User: The target is the TetR family transcriptional regulator C-terminal domain-containing protein from Pectobacterium betavasculorum.

Target sequence: MVKLTPRPKEKLHELVKIYLPDTTDVIWNLYGSLWQLAVHNTAYAELAHVMTEKWSALLEEIIVSGIASGAFKNTDTQRVSRQLDALLNGYSDHLIINPAPANFQQVIEDIYDFIQHVL

Starting minibinder: SKKDEKAFKKFKKKADKILKEIKKEGKFSDDQKDRLSKLKTDFIKKNKDSSELFLEGFEILFDSIIAIVEILYNNQ

Predicted starting complex, target first:
């Protein structure tokens, strides 16, 4: 039995859950340090810019698809994509510092609540 | 999916070992570059049936990690 493709909200939820820091590991420490390094190093600043554009484009792709299918309300997709990306970055910084399971769960609930309100 | 979550967590453990080695040695050697590149390629190949979104997110993240390490240890 072949499973159906997940709905747009489920796609966003899955992406957020997988790519949000859940432990202290070197990958997340490097990823989280990028913004501080970018302040003083143009190579990091350029990387941070490219990375932000790629994440925002990925999030926007899901949001546009959900609007087209009727799963999400009609909204300013670029604005919501920027807001969601900023929220993910801010919570990622908090989780990198303190990744306890309870903190991870609270962050997930906050992000899912935001998604529910804006989409 | 839960399968994708498990696969990514396992990947992070493998990548973490190499990244810790780079940090301890203070340099990013050609051997370590090849090992990280192979780890990326193997992950994509093994998980080719996973969702496009999962694999796109993985590439954005890990390509960024490789780029960060290159700047930190080869371009400073």
């Amino acid at each position: 039995m072949v499973k159906l493709t997940p709905r747009p909200k489920e796609k966003l939820h899955e992406l957020v859950k997988i790519y949000l820091p859940d432990t202290t590991d070197v990958i997340w420490n490097l990823y989280g340090s990028l913004w501080q390094l970018a302040v003083h190093n143009t190579a990091y600043a350029e990387l941070a810019h490219v990375m932000t554009e790629k994440w925002s484009a990925l999030l926007e792709e899901i949001i546009v698809s959900g609007i087209a299918s009727g799963a999400f309300k009609n909204t300013d997709t670029q604005r919501v994509s920027r807001q969601l990306d900023a929220l993910l970055n801010g919570y990622s910084d908090h989780l990198i510092i303190n990744p306890a399971p309870a903190n991870f769960q609270q962050v997930i609930e906050d992000i899912y609540d935001f998604i529910q309100h804006v989409l | 999916s839960k399968k994708d979550e498990k696969a990514f967590k396992k990947f992070k453990k493998k990548a973490d070992k190499i990244l810790k080695e780079i940090k301890k040695e203070g340099k990013f050697s050609d051997d370590q570059k090849d090992r990280l590149s192979k780890l990326k390629t193997d992950f994509i190949k093994k998980n080719k049936d996973s969702s496009e979104l999962f694999l796109e997110g993985f590439e954005i993240l890990f390509d960024s990690i490789i780029a960060i390490v290159e700047i930190l240890y080869n371009n400073q």

Model: All structures and effects on binding described here are computed, not measured.

User: What happens on changing the binder's isoleucine 65 to leucine?

Model: The calculation strongly disfavors it. Both side chains, in helix 3, lie against the target's Ile27 and Leu30. Other contacts shift: the binder's Leu61 gains partners, while helix 1 loses contacts with the target's Ile18, Tyr19 and Asp25. Moving the side chain's branch point may alter how the helices sit. The starting design remains the parent.

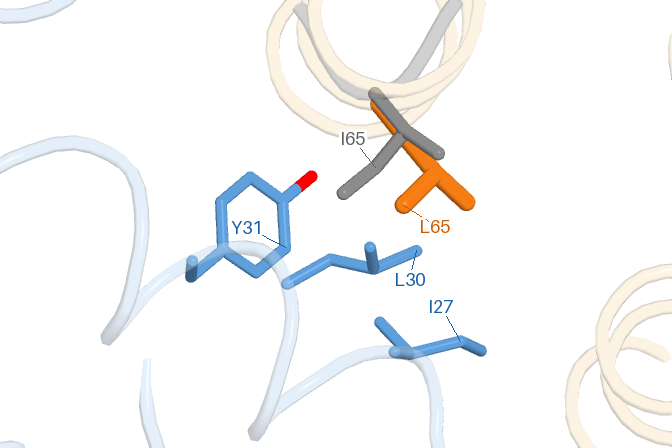
Isoleucine 65 to leucine beside the target's Ile27, Leu30 and Tyr31, with the old side chain gray, the new one orange and target residues blue. In every panel, a dashed line is a polar contact in that particular model; the description keeps to bonds found in a majority of the models.

User: What about phenylalanine 54 to leucine?

Model: This variant scores far below the parent. Phe54, in helix 3, rests against the target's Ile18 and Tyr19, and its backbone hydrogen-bonds to Tyr19. With leucine, the binder cannot be placed reliably, so there are no new contacts to interpret. A smaller hydrophobic group may not replace the ring's broad face.

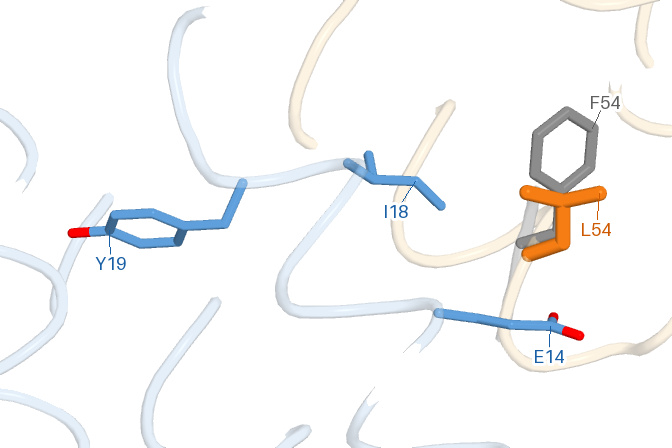
Phenylalanine 54 to leucine, with the target's Glu14, Ile18 and Tyr19.

User: And serine 1 to asparagine, at the binder's N-terminus?

Model: It is predicted to impair binding severely. Ser1 hydrogen-bonds through its backbone to the target's Glu14, whereas the variant has no dependable bound arrangement. Asparagine has the same backbone groups, so that contact does not explain so large an effect.

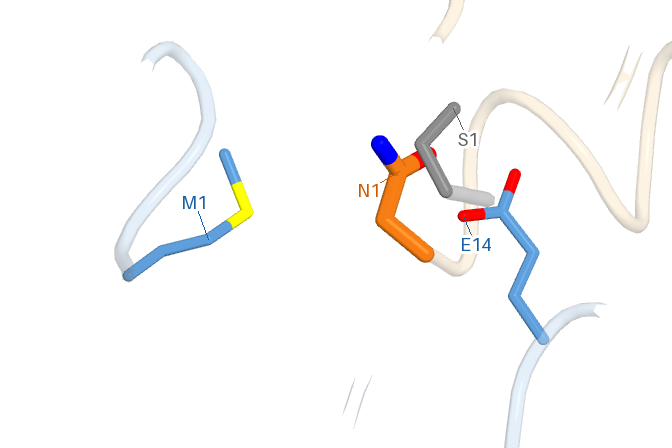
Serine 1 to asparagine, with the target's Met1 and Glu14.

User: How does phenylalanine 54 to lysine fare?

Model: It is heavily disfavored by the calculation, and the binder's position becomes uncertain. Lysine puts a flexible, charged chain where the ring covers the target's Ile18 and Tyr19, probably a poor match for that largely nonpolar patch.

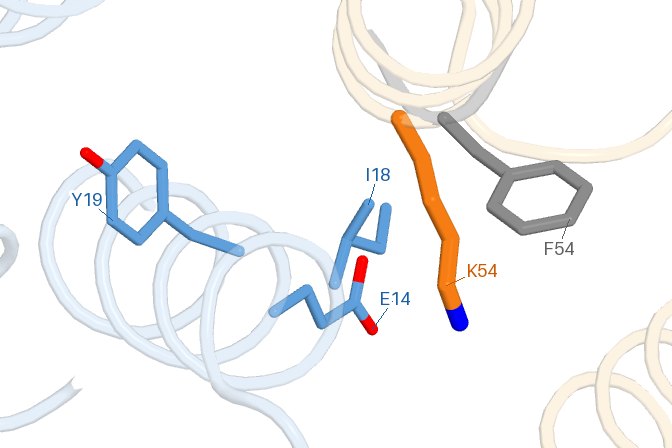
Phenylalanine 54 to lysine near the target's Glu14, Ile18 and Tyr19.

User: What does aspartate 4 to arginine do in helix 1?

Model: The variant scores below the parent. Asp4 sits near the target's like-charged Glu14, and arginine turns that pairing into a salt bridge. This looks helpful, so the contacts leave the result unexplained. In general, exposed salt bridges can contribute little because water competes for both charges.

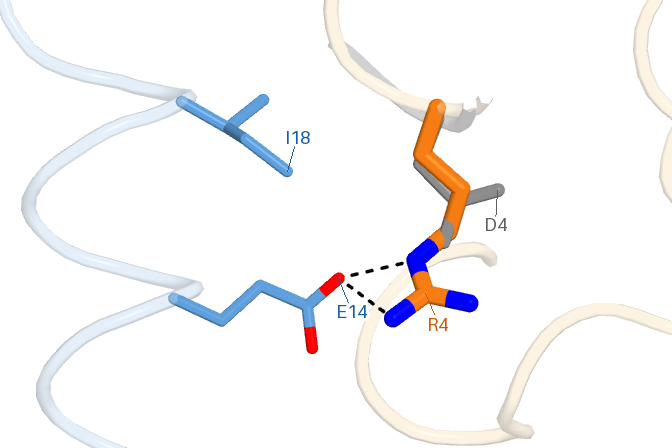
Aspartate 4 to arginine, with the target's Glu14 and Ile18.

User: Suppose we change phenylalanine 54 to glutamate?

Model: Binding is predicted to be greatly impaired, with no trustworthy model of the complex. The opposite charge does not help where lysine fails, which suggests that losing the ring against the target's Ile18 and Tyr19 is the shared problem.

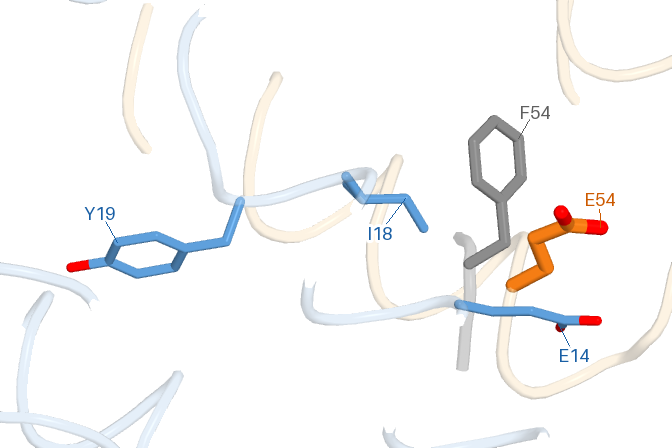
Phenylalanine 54 to glutamate alongside the target's Glu14, Ile18 and Tyr19.

User: And phenylalanine 54 to methionine?

Model: This also scores far below the parent and leaves the binding mode unresolved. Methionine is hydrophobic and adaptable, but has no flat, rigid surface to offer the target's Ile18 and Tyr19. Together, these substitutions suggest that the site needs phenylalanine's shape as well as its hydrophobicity.

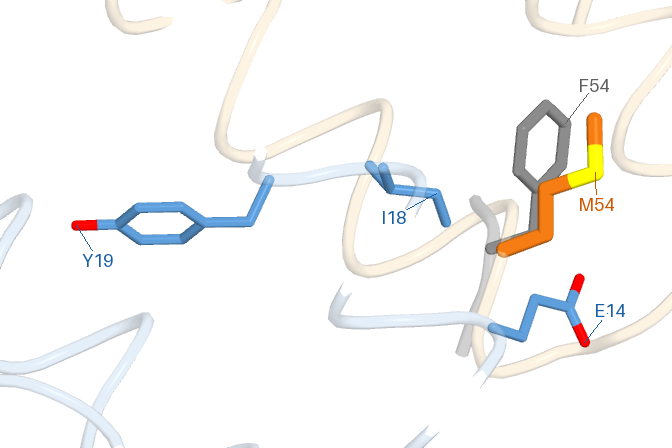
Phenylalanine 54 to methionine, shown with the target's Glu14, Ile18 and Tyr19.

User: What is the effect of serine 64 to glycine in helix 3?

Model: It scores about level with the parent. Ser64 contacts the target's Met51, while glycine only grazes Tyr31, Leu47 and Met51. The binder's Leu61 and Ile68 gain contacts with the target's Tyr31, and its Phe8 loses touch with Ile18. Serine's hydroxyl seems dispensable, but the substitution is not carried forward.

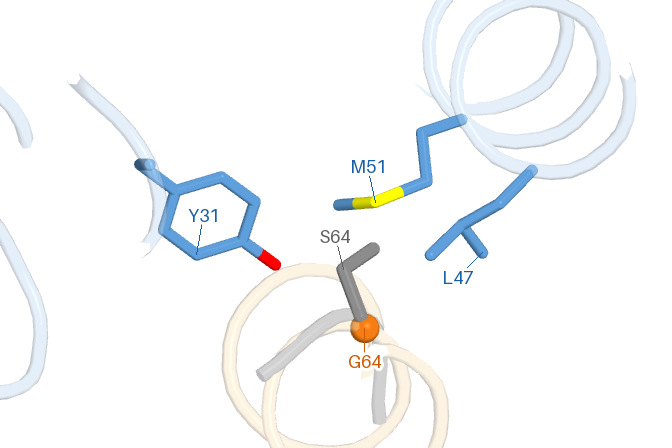
Serine 64 to glycine, with the target's Tyr31, Leu47 and Met51.

User: How about leucine 61 to valine?

Model: The calculation disfavors it by a wide margin. Leu61, midway along helix 3, nestles among the target's Tyr19, Ile27, Trp28 and Tyr31. The valine variant yields no reliable placement, plausibly because the shorter side chain cannot reach into this aromatic-rich pocket.

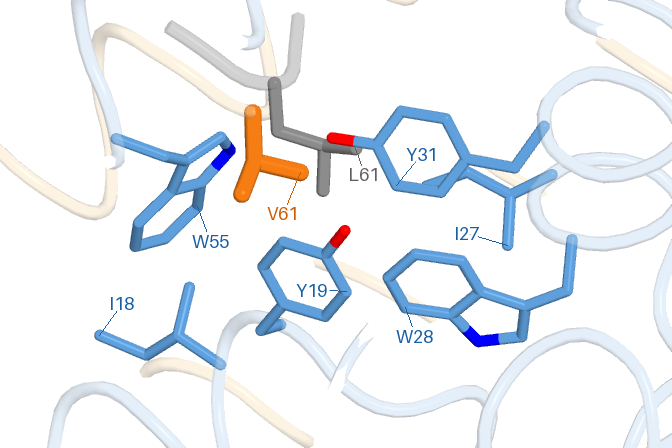
Leucine 61 to valine among the target's Ile18, Tyr19, Ile27, Trp28, Tyr31 and Trp55.

User: What comes of leucine 72 to tyrosine?

Model: It is predicted to improve binding, and this variant becomes the parent. Near the end of helix 3, both residues make the same backbone hydrogen bond to the target's Tyr44. No new contact accounts for the gain, though a more polar side chain might suit this edge of the interface.

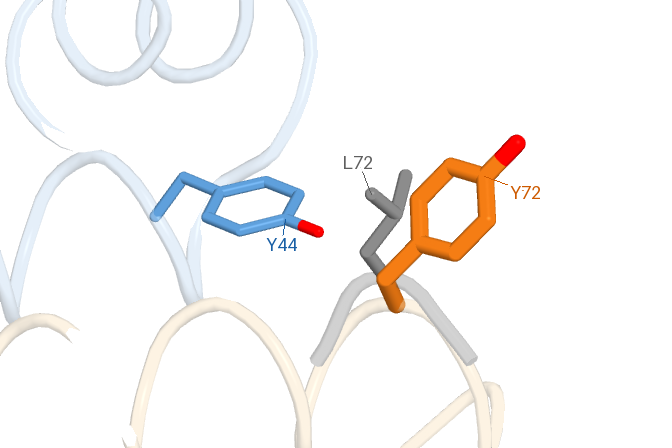
Leucine 72 to tyrosine beside the target's Tyr44.

User: And alanine 15 to arginine, in helix 1?

Model: That scores far below the new parent. Ala15 just brushes the target's Ile27, and arginine finds no lasting partner. The binder's Phe54 and Leu61 gain contacts, but Glu5 and Phe8 lose theirs with the target's Ile18 and Tyr19, and Lys9 loses its salt bridge to Asp22. The bulky, charged group may displace helix 1.

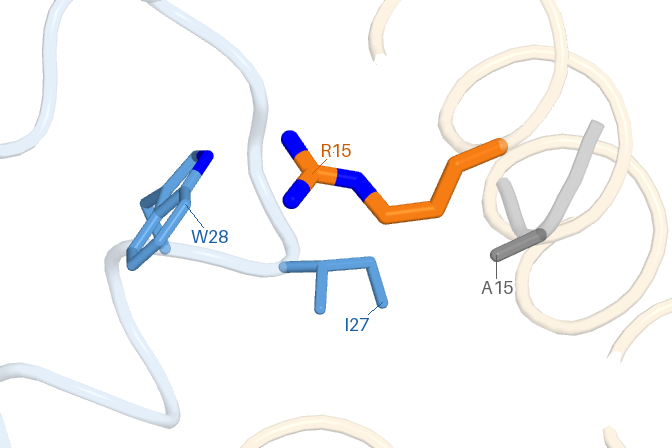
Alanine 15 to arginine, with the target's Ile27 and Trp28.

User: What about leucine 61 to phenylalanine?

Model: Predicted binding is essentially unchanged, so leucine stays. The ring keeps leucine's contacts with the target's Tyr19, Ile27, Trp28 and Tyr31 and also reaches Trp55. Helix 1 gains contacts with the target's Ile27 but loses a salt bridge to Asp25. The pocket apparently tolerates a larger residue much better than a smaller one.

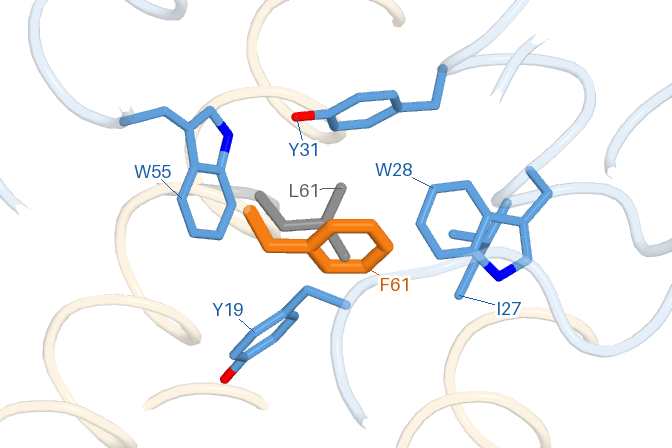
Leucine 61 to phenylalanine among the target's Tyr19, Ile27, Trp28, Tyr31 and Trp55.

User: How does tyrosine 72 to lysine compare?

Model: The calculation neither favors nor disfavors it, and tyrosine is retained. The backbone hydrogen bond to the target's Tyr44 persists, while the binder's Ile71 slips away from the target's Leu47. Since lysine does about as well, tyrosine's advantage over leucine probably does not require an aromatic ring.

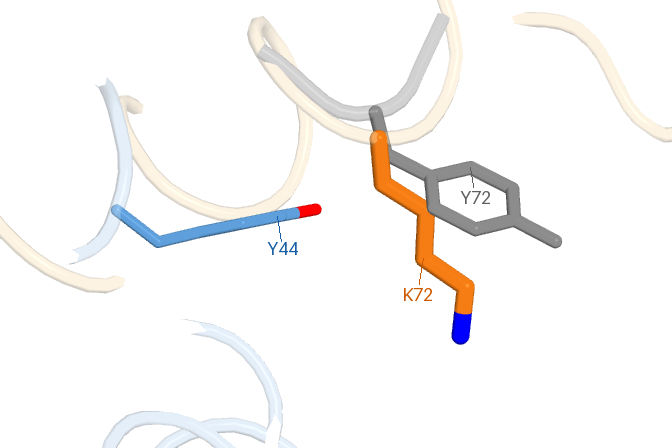
Tyrosine 72 to lysine beside the target's Tyr44.

User: What happens with serine 64 to threonine?

Model: This substitution is favored by the calculation and joins Tyr72 in the parent. Threonine keeps serine's contact with the target's Met51 and adds Leu47, while the binder's Asp16 gains a hydrogen bond to the backbone of the target's Ile27. The extra methyl group likely fills nonpolar space that serine and glycine both leave open.

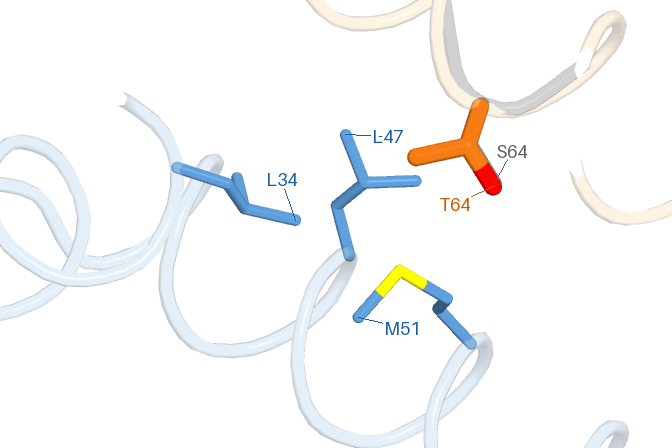
Serine 64 to threonine, with the target's Leu34, Leu47 and Met51.

User: With Thr64 in place, what does leucine 61 to phenylalanine do?

Model: Again it scores on a par with the parent, which keeps leucine. Here Leu61 meets the target's Tyr19, Trp28 and Tyr31. Phenylalanine adds Ile27, which the binder's Leu19 now touches too. Leucine seems to fill the pocket well enough already.

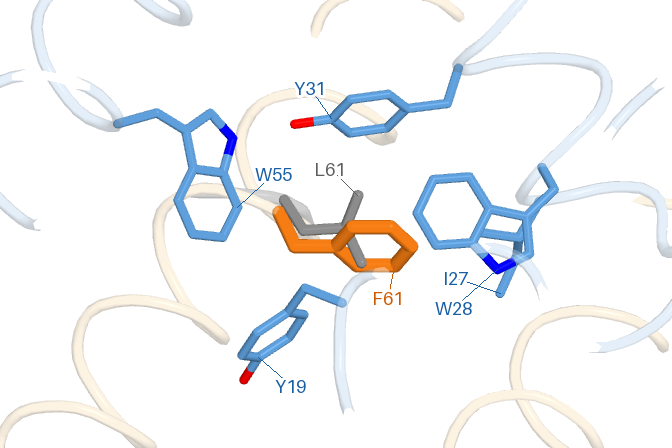
Leucine 61 to phenylalanine in the Thr64 parent, with the target's Tyr19, Ile27, Trp28, Tyr31 and Trp55.

User: And glycine 57 to methionine, in helix 3?

Model: It is predicted to impair binding and is not adopted. Gly57 only skims the target's Tyr19, Trp55 and Leu58, whereas methionine presses against Glu14, Leu15, Ile18 and Trp55. The binder's Leu61 also reaches Trp55, but helix 1 loses contacts with the target's Ile18, Tyr19 and the Ile27 backbone. The added bulk may wedge that helix away.

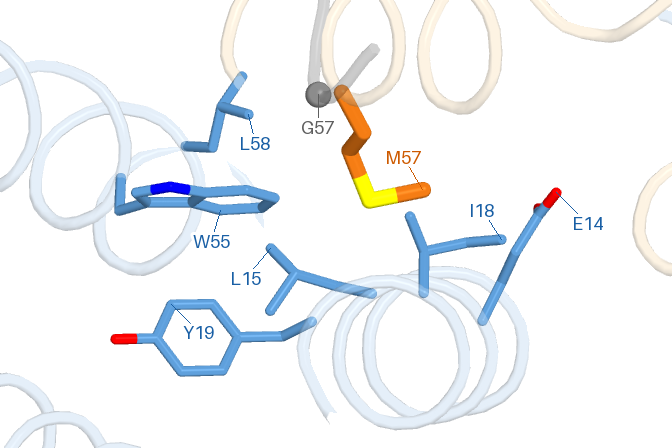
Glycine 57 to methionine, with the target's Glu14, Leu15, Ile18, Tyr19, Trp55 and Leu58.

User: Which design is best overall?

Model: The one combining leucine 72 to tyrosine with serine 64 to threonine. It scores far above the starting design, and its interface is predicted with confidence.

Final sequence: SKKDEKAFKKFKKKADKILKEIKKEGKFSDDQKDRLSKLKTDFIKKNKDSSELFLEGFEILFDTIIAIVEIYYNNQ

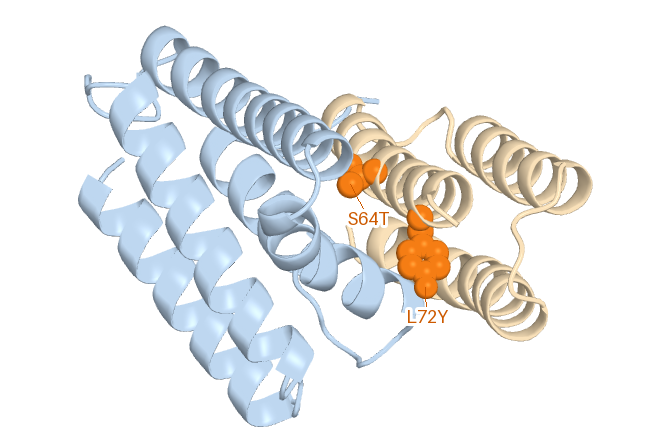
The final complex, with the target pale blue, the binder pale orange and the side chains that differ from the start as orange spheres.

User: What does this target want from a binder?

Model: The predictions favor a closely fitted hydrophobic face on helix 3. That means phenylalanine at 54 against the target's Ile18 and Tyr19, leucine or phenylalanine at 61 in the aromatic pocket, and isoleucine at 65 against Ile27 and Leu30. Threonine suits 64, beside the target's Leu47 and Met51, and tyrosine or lysine suits 72, where the backbone bonds to Tyr44.

Helix 1 supports this face in the model, with Phe8 and Leu19 making nonpolar contacts and Glu5 and Lys12 forming salt bridges, though these positions are untested.

The predictions argue against removing the ring at 54, shortening 61, using leucine at 65, or putting long side chains in place of Ala15 and Gly57. They also prefer the original Ser1 and Asp4 to asparagine and arginine. An added salt bridge or extra packing does not by itself improve predicted binding, especially when existing contacts are lost.